Engineer: A phenylalanine on one of the target's helices sits among several binder side chains. The target is an ACT domain-containing protein from Spirosomataceae, and the binder is a nanobody, numbered sequentially.

Target: MSATHLTEHWLQTVYQVVGQERLAFVSDIAQAIQQDETCRLADLHFETDGVQVRGRLTIRTLDARHLFDIPRRLRAVRGVVSVKKV

Starting binder: QVQLQESGGGLVQAGGSLRLSCAASGRTISTYDTGWFRQAPGKEREFVAAVDRSGDQTYNADSVKGRFTISRDNAKNTVSLQMNSLKPEDTAVYYCAAWPPPGSSSSDEDYWGQGTQVTVSS

A model of the two together, with the target as the first chain:
Amino acid sequence: MSATHLTEHWLQTVYQVVGQERLAFVSDIAQAIQQDETCRLADLHFETDGVQVRGRLTIRTLDARHLFDIPRRLRAVRGVVSVKKV
Amino acid sequence: QVQLQESGGGLVQAGGSLRLSCAASGRTISTYDTGWFRQAPGKEREFVAAVDRSGDQTYNADSVKGRFTISRDNAKNTVSLQMNSLKPEDTAVYYCAAWPPPGSSSSDEDYWGQGTQVTVSS
């Protein structure tokens, strides 16, 4: 059998993220997700009103270990106010 | 080391329910994320559901969303899968698994159970 945490098919999760507007916020979010080769952003959609940034991320992984690590990574980005799994 | 043993499989009519249980022995799995996989004859192993080490976060594969519920009881060193609204395509051998979260110490190994057969007849 393959390693337990590796899967044959992409597992997909969607998160809603709210944060404080700042330069590089979105790029920092993207970087937090794409730290390793088994985790990929499939879609990224953010809007700002100049004070808050609000968005939605679709993330795919072949590694079940990332299912629970992703919200921790997102919450660690400076300025993130909330992360909710959809 | 850790040994995982599934139970609760069997034959059930479509629309029915089963509850699978996975008992861990040897030592606690409270520091492991855990889950269920399944494999039907002639098909690749398929991820079914996972629950984190605390029991607070769960993930279900799209094919079982709304029908299956994974849970764990760290005091009893067990993981369970409640399967409702079963369909013939759920027929498979179901395996319990445990793996260390990313960044946990070490060289902790992944663990698999030996599997329990679930057969759903129409």

Analyst: That is the target's F68, touched by the binder's D33, A50, D52 and Q57. All structures and binding changes here come from computation, not laboratory measurement.

Engineer: Is the target predicted to be bound less tightly after swapping D to Y at position 52, D to V at 110 and Y to R at 111?

Analyst: Yes, less tightly. D52 in CDR2 rests against the target's F68, while the two CDR3 residues make little contact. The candidate has no reliable pose, so the cause is unclear.

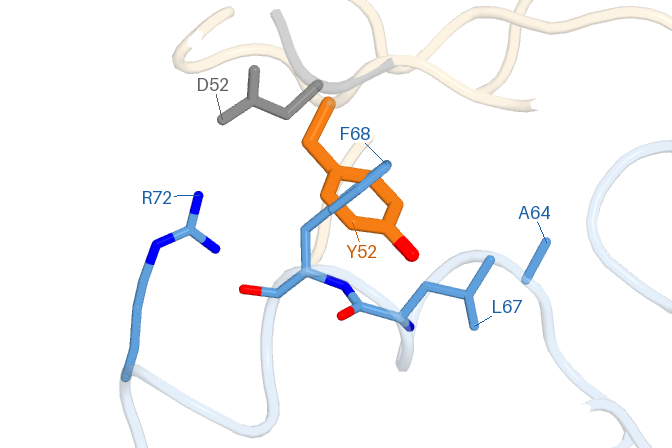
D to Y at position 52, overlaid on the earlier pose near target F68 and R72, with the old side chain gray, the new orange and target residues blue. In every panel, a dashed line is a polar contact in that particular model; the description keeps to bonds found in a majority of the models.

Engineer: Is Q to D at position 57 expected to increase affinity?

Analyst: Yes, an increase is expected. This CDR2 residue keeps its contact with the target's F68 and gains a salt bridge to K85, probably because a carboxylate complements lysine better than a neutral amide does. This candidate becomes the reference, the design that later swaps build on.

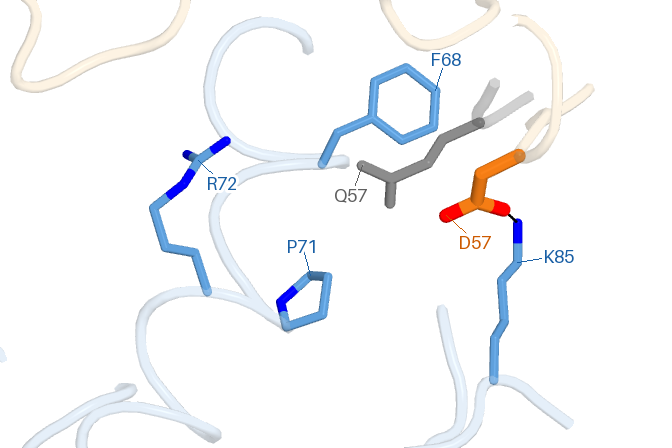
Q to D at position 57, near target F68 and K85.

Engineer: How would you classify T to V at position 58?

Analyst: Predicted neutral, so the reference stays. Both residues hydrogen-bond to the target's K85 through their backbone, which plausibly makes threonine's hydroxyl dispensable.

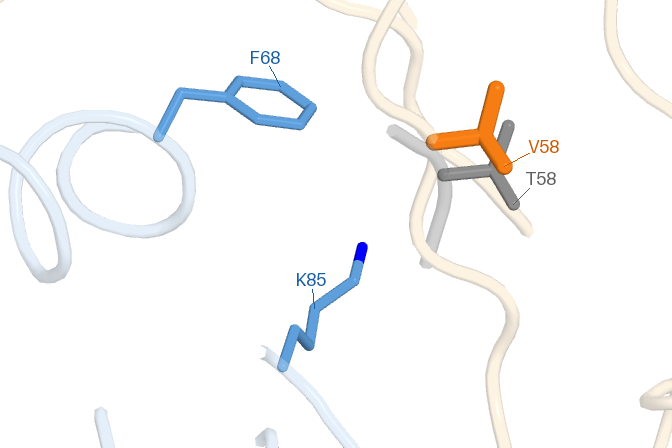
T to V at position 58, near target F68 and K85.

Engineer: Do V to F at position 51 and W to L at 99 strengthen predicted binding?

Analyst: No, it gets much weaker, and no dependable pose emerges. V51 only grazes the target's F68, whereas W99 in CDR3 lies against its H5 and R65. Losing that broad ring may hurt, but so may the added bulk at 51.

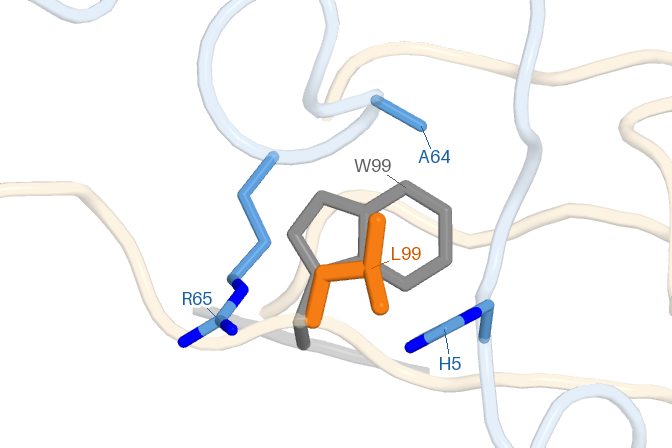
W to L at position 99, near target H5, A64 and R65.

Engineer: Is the modelled grip looser after D to M at position 33 and T to L at 58?

Analyst: Yes, far looser. D33 in CDR1 touches the target's F68, and T58 supplies the backbone bond to K85. The candidate cannot be placed confidently, and neither swap can be singled out.

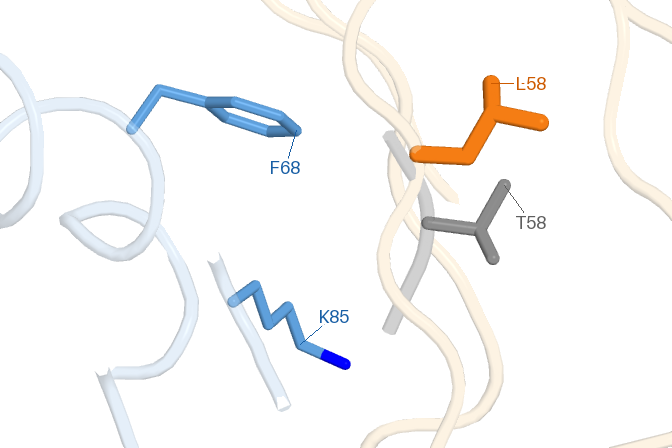
T to L at position 58, near target F68 and K85.

Engineer: Should we expect higher affinity from D to W at position 33 and R to W at 53?

Analyst: No, a large decrease is expected. R53 in CDR2 has no stable contact in this reference. Two bulky rings might crowd the area around the target's F68, but without a trustworthy pose that is conjecture.

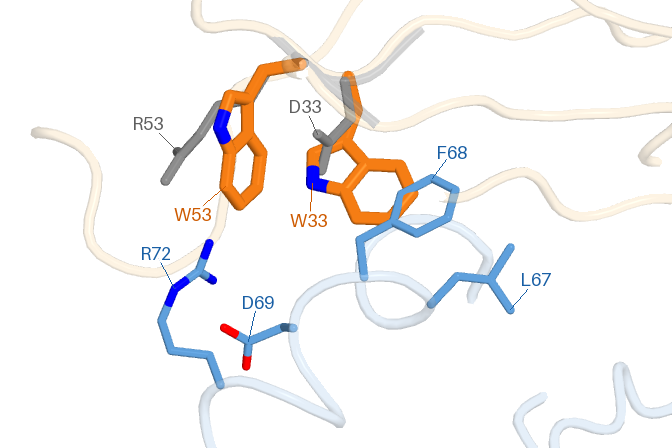
D to W at position 33 and R to W at 53, overlaid on the earlier pose near target F68 and R72.

Engineer: Classify V to F at position 51, D to Q at 57 and T to E at 58.

Analyst: Strongly affinity-reducing in the prediction, with an uncertain pose. Reverting 57 removes the charge that pairs with the target's K85, though the other swaps may contribute.

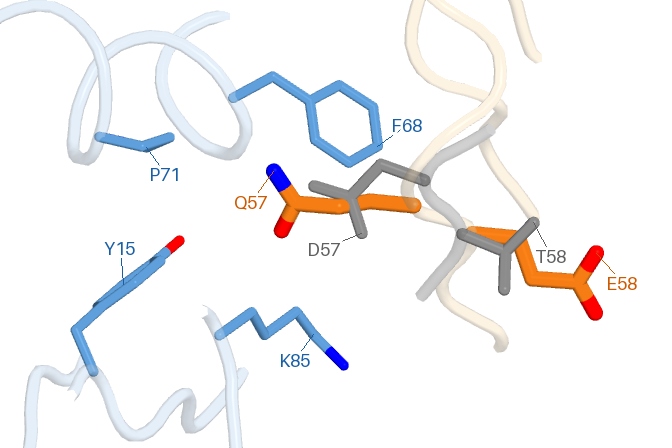
D to Q at position 57 and T to E at 58, near target F68 and K85.

Engineer: Do S to K at position 107 and D to Y at 110 strengthen computed binding?

Analyst: Yes, and this becomes the reference. D110 touches the target's H5 and forms a salt bridge with R65. Tyrosine gives up that pairing but lies against the target's A3, L6 and R65 and hydrogen-bonds to D63 and the A64 backbone. The broader contact may explain the gain, although K107, with no lasting contact, is not tested separately.

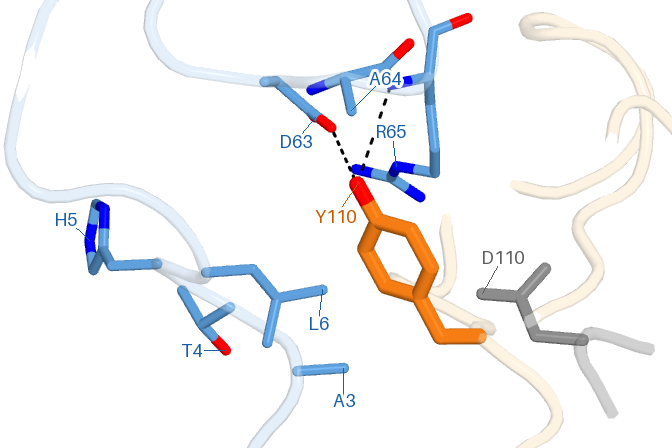
D to Y at position 110, near target L6, D63, A64 and R65.

Engineer: Is binding predicted to loosen after D to E at position 33, A to H at 50 and Y to L at 110?

Analyst: Yes, greatly, leaving no credible pose. Two side chains beside the target's F68 grow, and leucine lacks tyrosine's hydrogen-bonding hydroxyl. Any of these could matter.

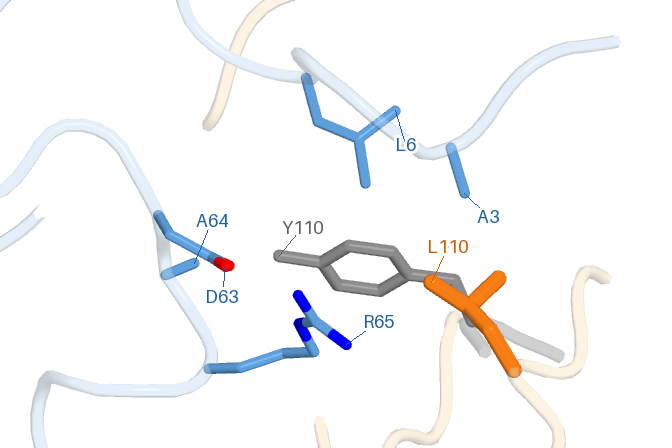
Y to L at position 110, overlaid on the earlier pose near target D63, A64 and R65.

Engineer: Are P to Y at position 102 and G to D at 103 expected to raise affinity?

Analyst: Yes, and both carry forward. P102 in CDR3 touches the target's R65, H66 and D69. Tyrosine keeps those contacts, reaches Q35 and D36, and hydrogen-bonds to D36 and, through backbone, to D69. Its reach is a plausible cause, though D103 could shape the loop without steadily touching the target.

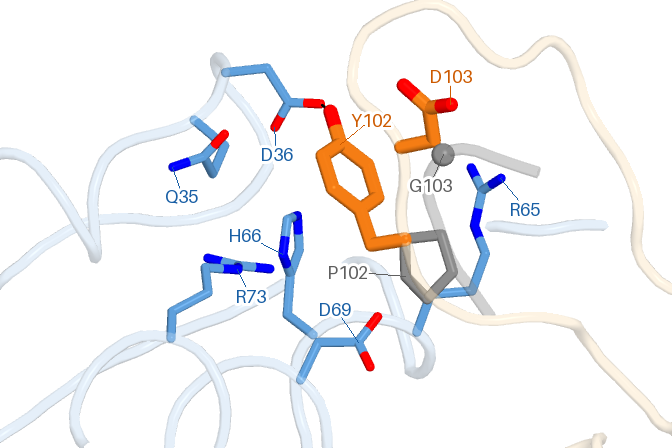
P to Y at position 102 and G to D at 103, near target D36, R65 and D69.

Engineer: Where do T to N at position 28 and A to V at 50 fall?

Analyst: They are predicted to reduce affinity, so neither is kept. Position 28 in CDR1 makes no regular contact, and valine touches the target's F68 as alanine does. However, the binder's D57 loses its salt bridge to K85, and its Y59 loses the target's L11 and Q12 while gaining F68 and K85. That rearrangement may be the cost.

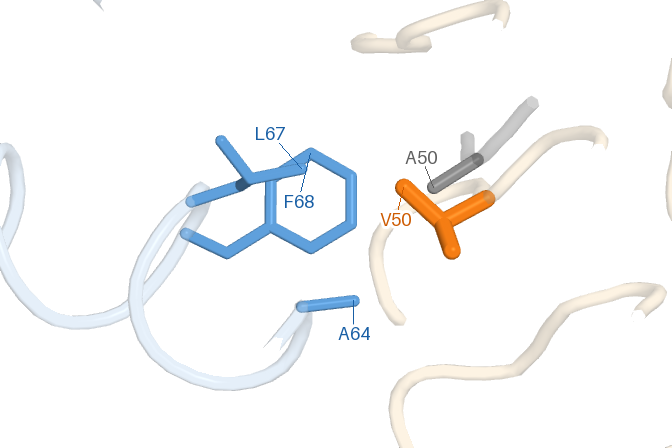
A to V at position 50, near target A64, L67 and F68.

Engineer: Do A to V at position 50, R to L at 53 and Y to T at 110 strengthen modelled binding?

Analyst: Yes, giving a new reference with a shifted pose. V50 still touches the target's F68. Leucine at 53 gives up a salt bridge to the target's D69 but relieves a like-charge approach to R72. T110 replaces tyrosine's wider network with a hydrogen bond to R65, while the binder's Y59 gains hydrogen bonds to the target's T13 and Y15. Valine at 50 appears in both a loss and a gain, so its surroundings seem to matter.

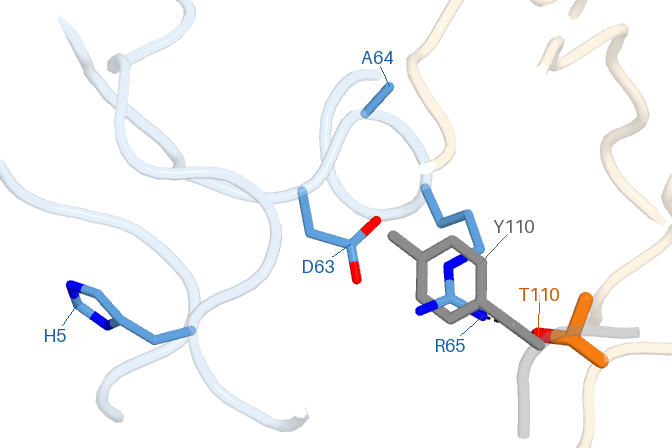
Y to T at position 110, near target H5, D63, A64 and R65.

Engineer: Is the target held less tightly, by prediction, after D to L at position 33?

Analyst: Yes, far less tightly. In this reference, D33 forms a salt bridge with the target's R72, despite lying near the acidic D69. Leucine keeps only the F68 contact, and the binder's Y59, P101 and Y102 each lose a contact too. This lone swap suggests the aspartate helps seat the whole interface.

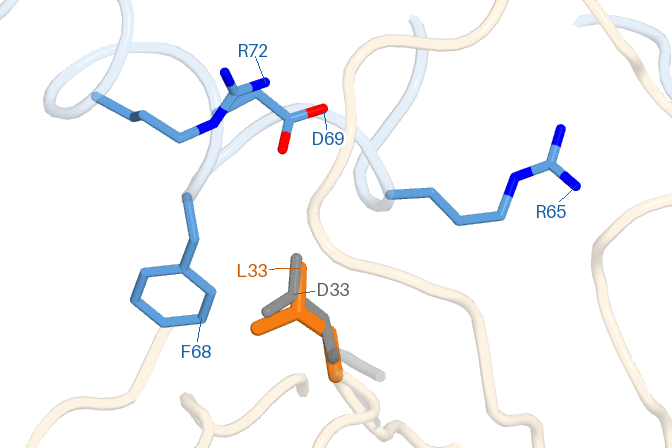
D to L at position 33, near target F68, D69 and R72.

Engineer: Is an affinity gain expected from D to E at position 57 and Y to L at 59?

Analyst: No, a decrease is. The longer glutamate pairs with the target's R75 instead of K85, and the binder's T58 loses its backbone bond to K85. Leucine, in CDR2, keeps the target's L67, F68 and K85 contacts but loses the hydrogen bonds to T13 and Y15. Both swaps may weaken the hold on the strands.

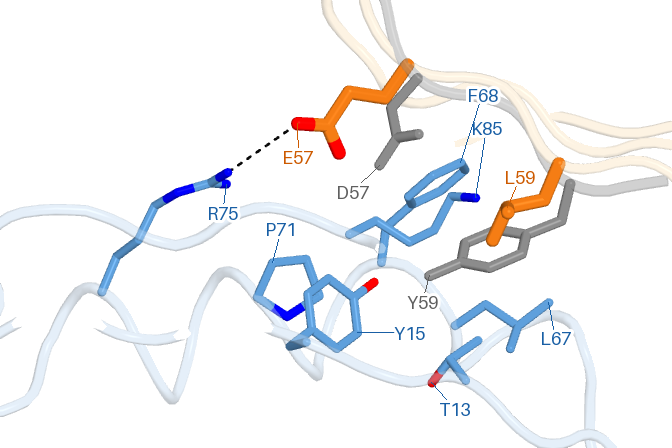
D to E at position 57 and Y to L at 59, near target T13, Y15, R75 and K85.

Engineer: Classify D to N at position 33, D to E at 52 and D to T at 108.

Analyst: Predicted to be sharply affinity-reducing. N33 and E52 still touch the target's F68, and 108 in CDR3 has no persistent contact either way. Neutral asparagine loses the R72 salt bridge, which fits a need for charge at 33, though the swap is not isolated.

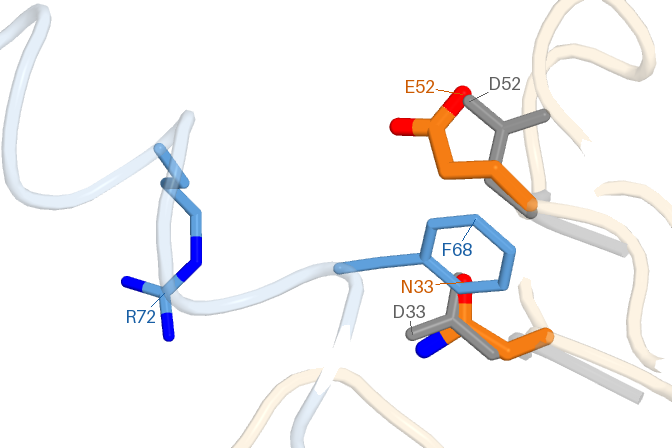
D to N at position 33 and D to E at 52, near target F68 and R72.

Engineer: Do D to A at position 33 and Y to D at 102 strengthen predicted binding?

Analyst: No, it becomes much weaker, with no convincing pose. Alanine cannot pair with the target's R72. Aspartate at 102 replaces a ring lying against the target's D36, T38 and D69, and might repel those two acids.

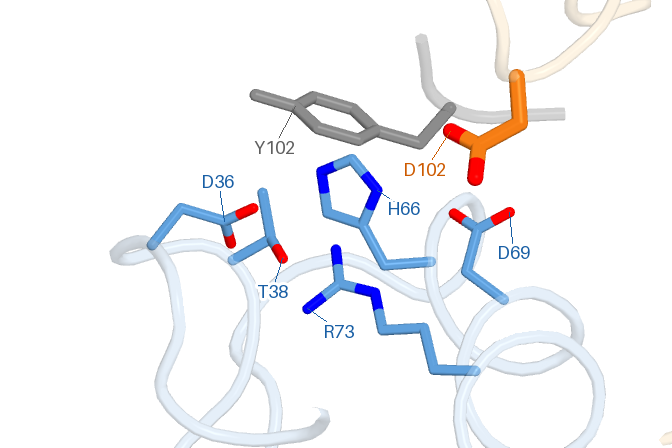
Y to D at position 102, overlaid on the earlier pose near target D36, T38 and D69.

Engineer: Which design comes out best?

Analyst: The reference carrying V50, L53, D57, Y102, D103, K107 and T110. It has a confident modelled interface and is predicted to bind far better than the start.

Final binder: QVQLQESGGGLVQAGGSLRLSCAASGRTISTYDTGWFRQAPGKEREFVAVVDLSGDDTYNADSVKGRFTISRDNAKNTVSLQMNSLKPEDTAVYYCAAWPPYDSSSKDETYWGQGTQVTVSS

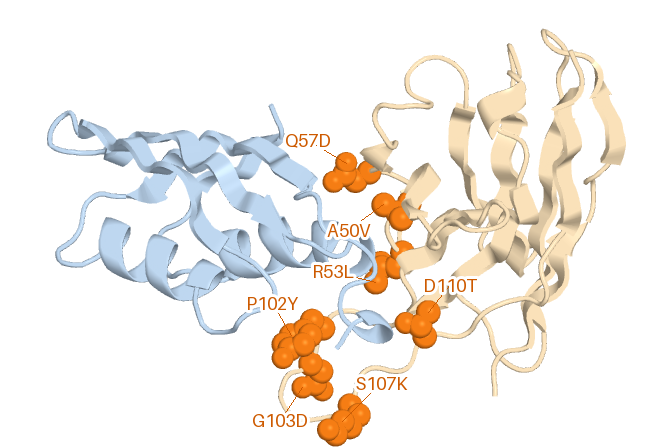
The final complex, with the target pale blue, the binder pale orange and side chains that differ from the start as orange spheres.

Engineer: What does this target want from a binder?

Analyst: The predictions favor compact side chains at binder positions 33, 50, 52 and 57 around the target's F68, with aspartates at 33 and 57 to pair with R72 and K85. They favor tyrosine at 59 for hydrogen bonds to the target's T13 and Y15, and at 102 to lie against D36, T38 and D69. The binder's W99 and polar T110 hold the target's R65, while position 58 bonds through its backbone and tolerates valine.

Above all, they argue against replacing D33: every candidate that does so fares far worse, though only leucine is tested alone. More tentatively, from combined swaps, they discourage bulky rings at 50 to 53, a longer acid at 57, and removing the rings at 59, 99 or 102.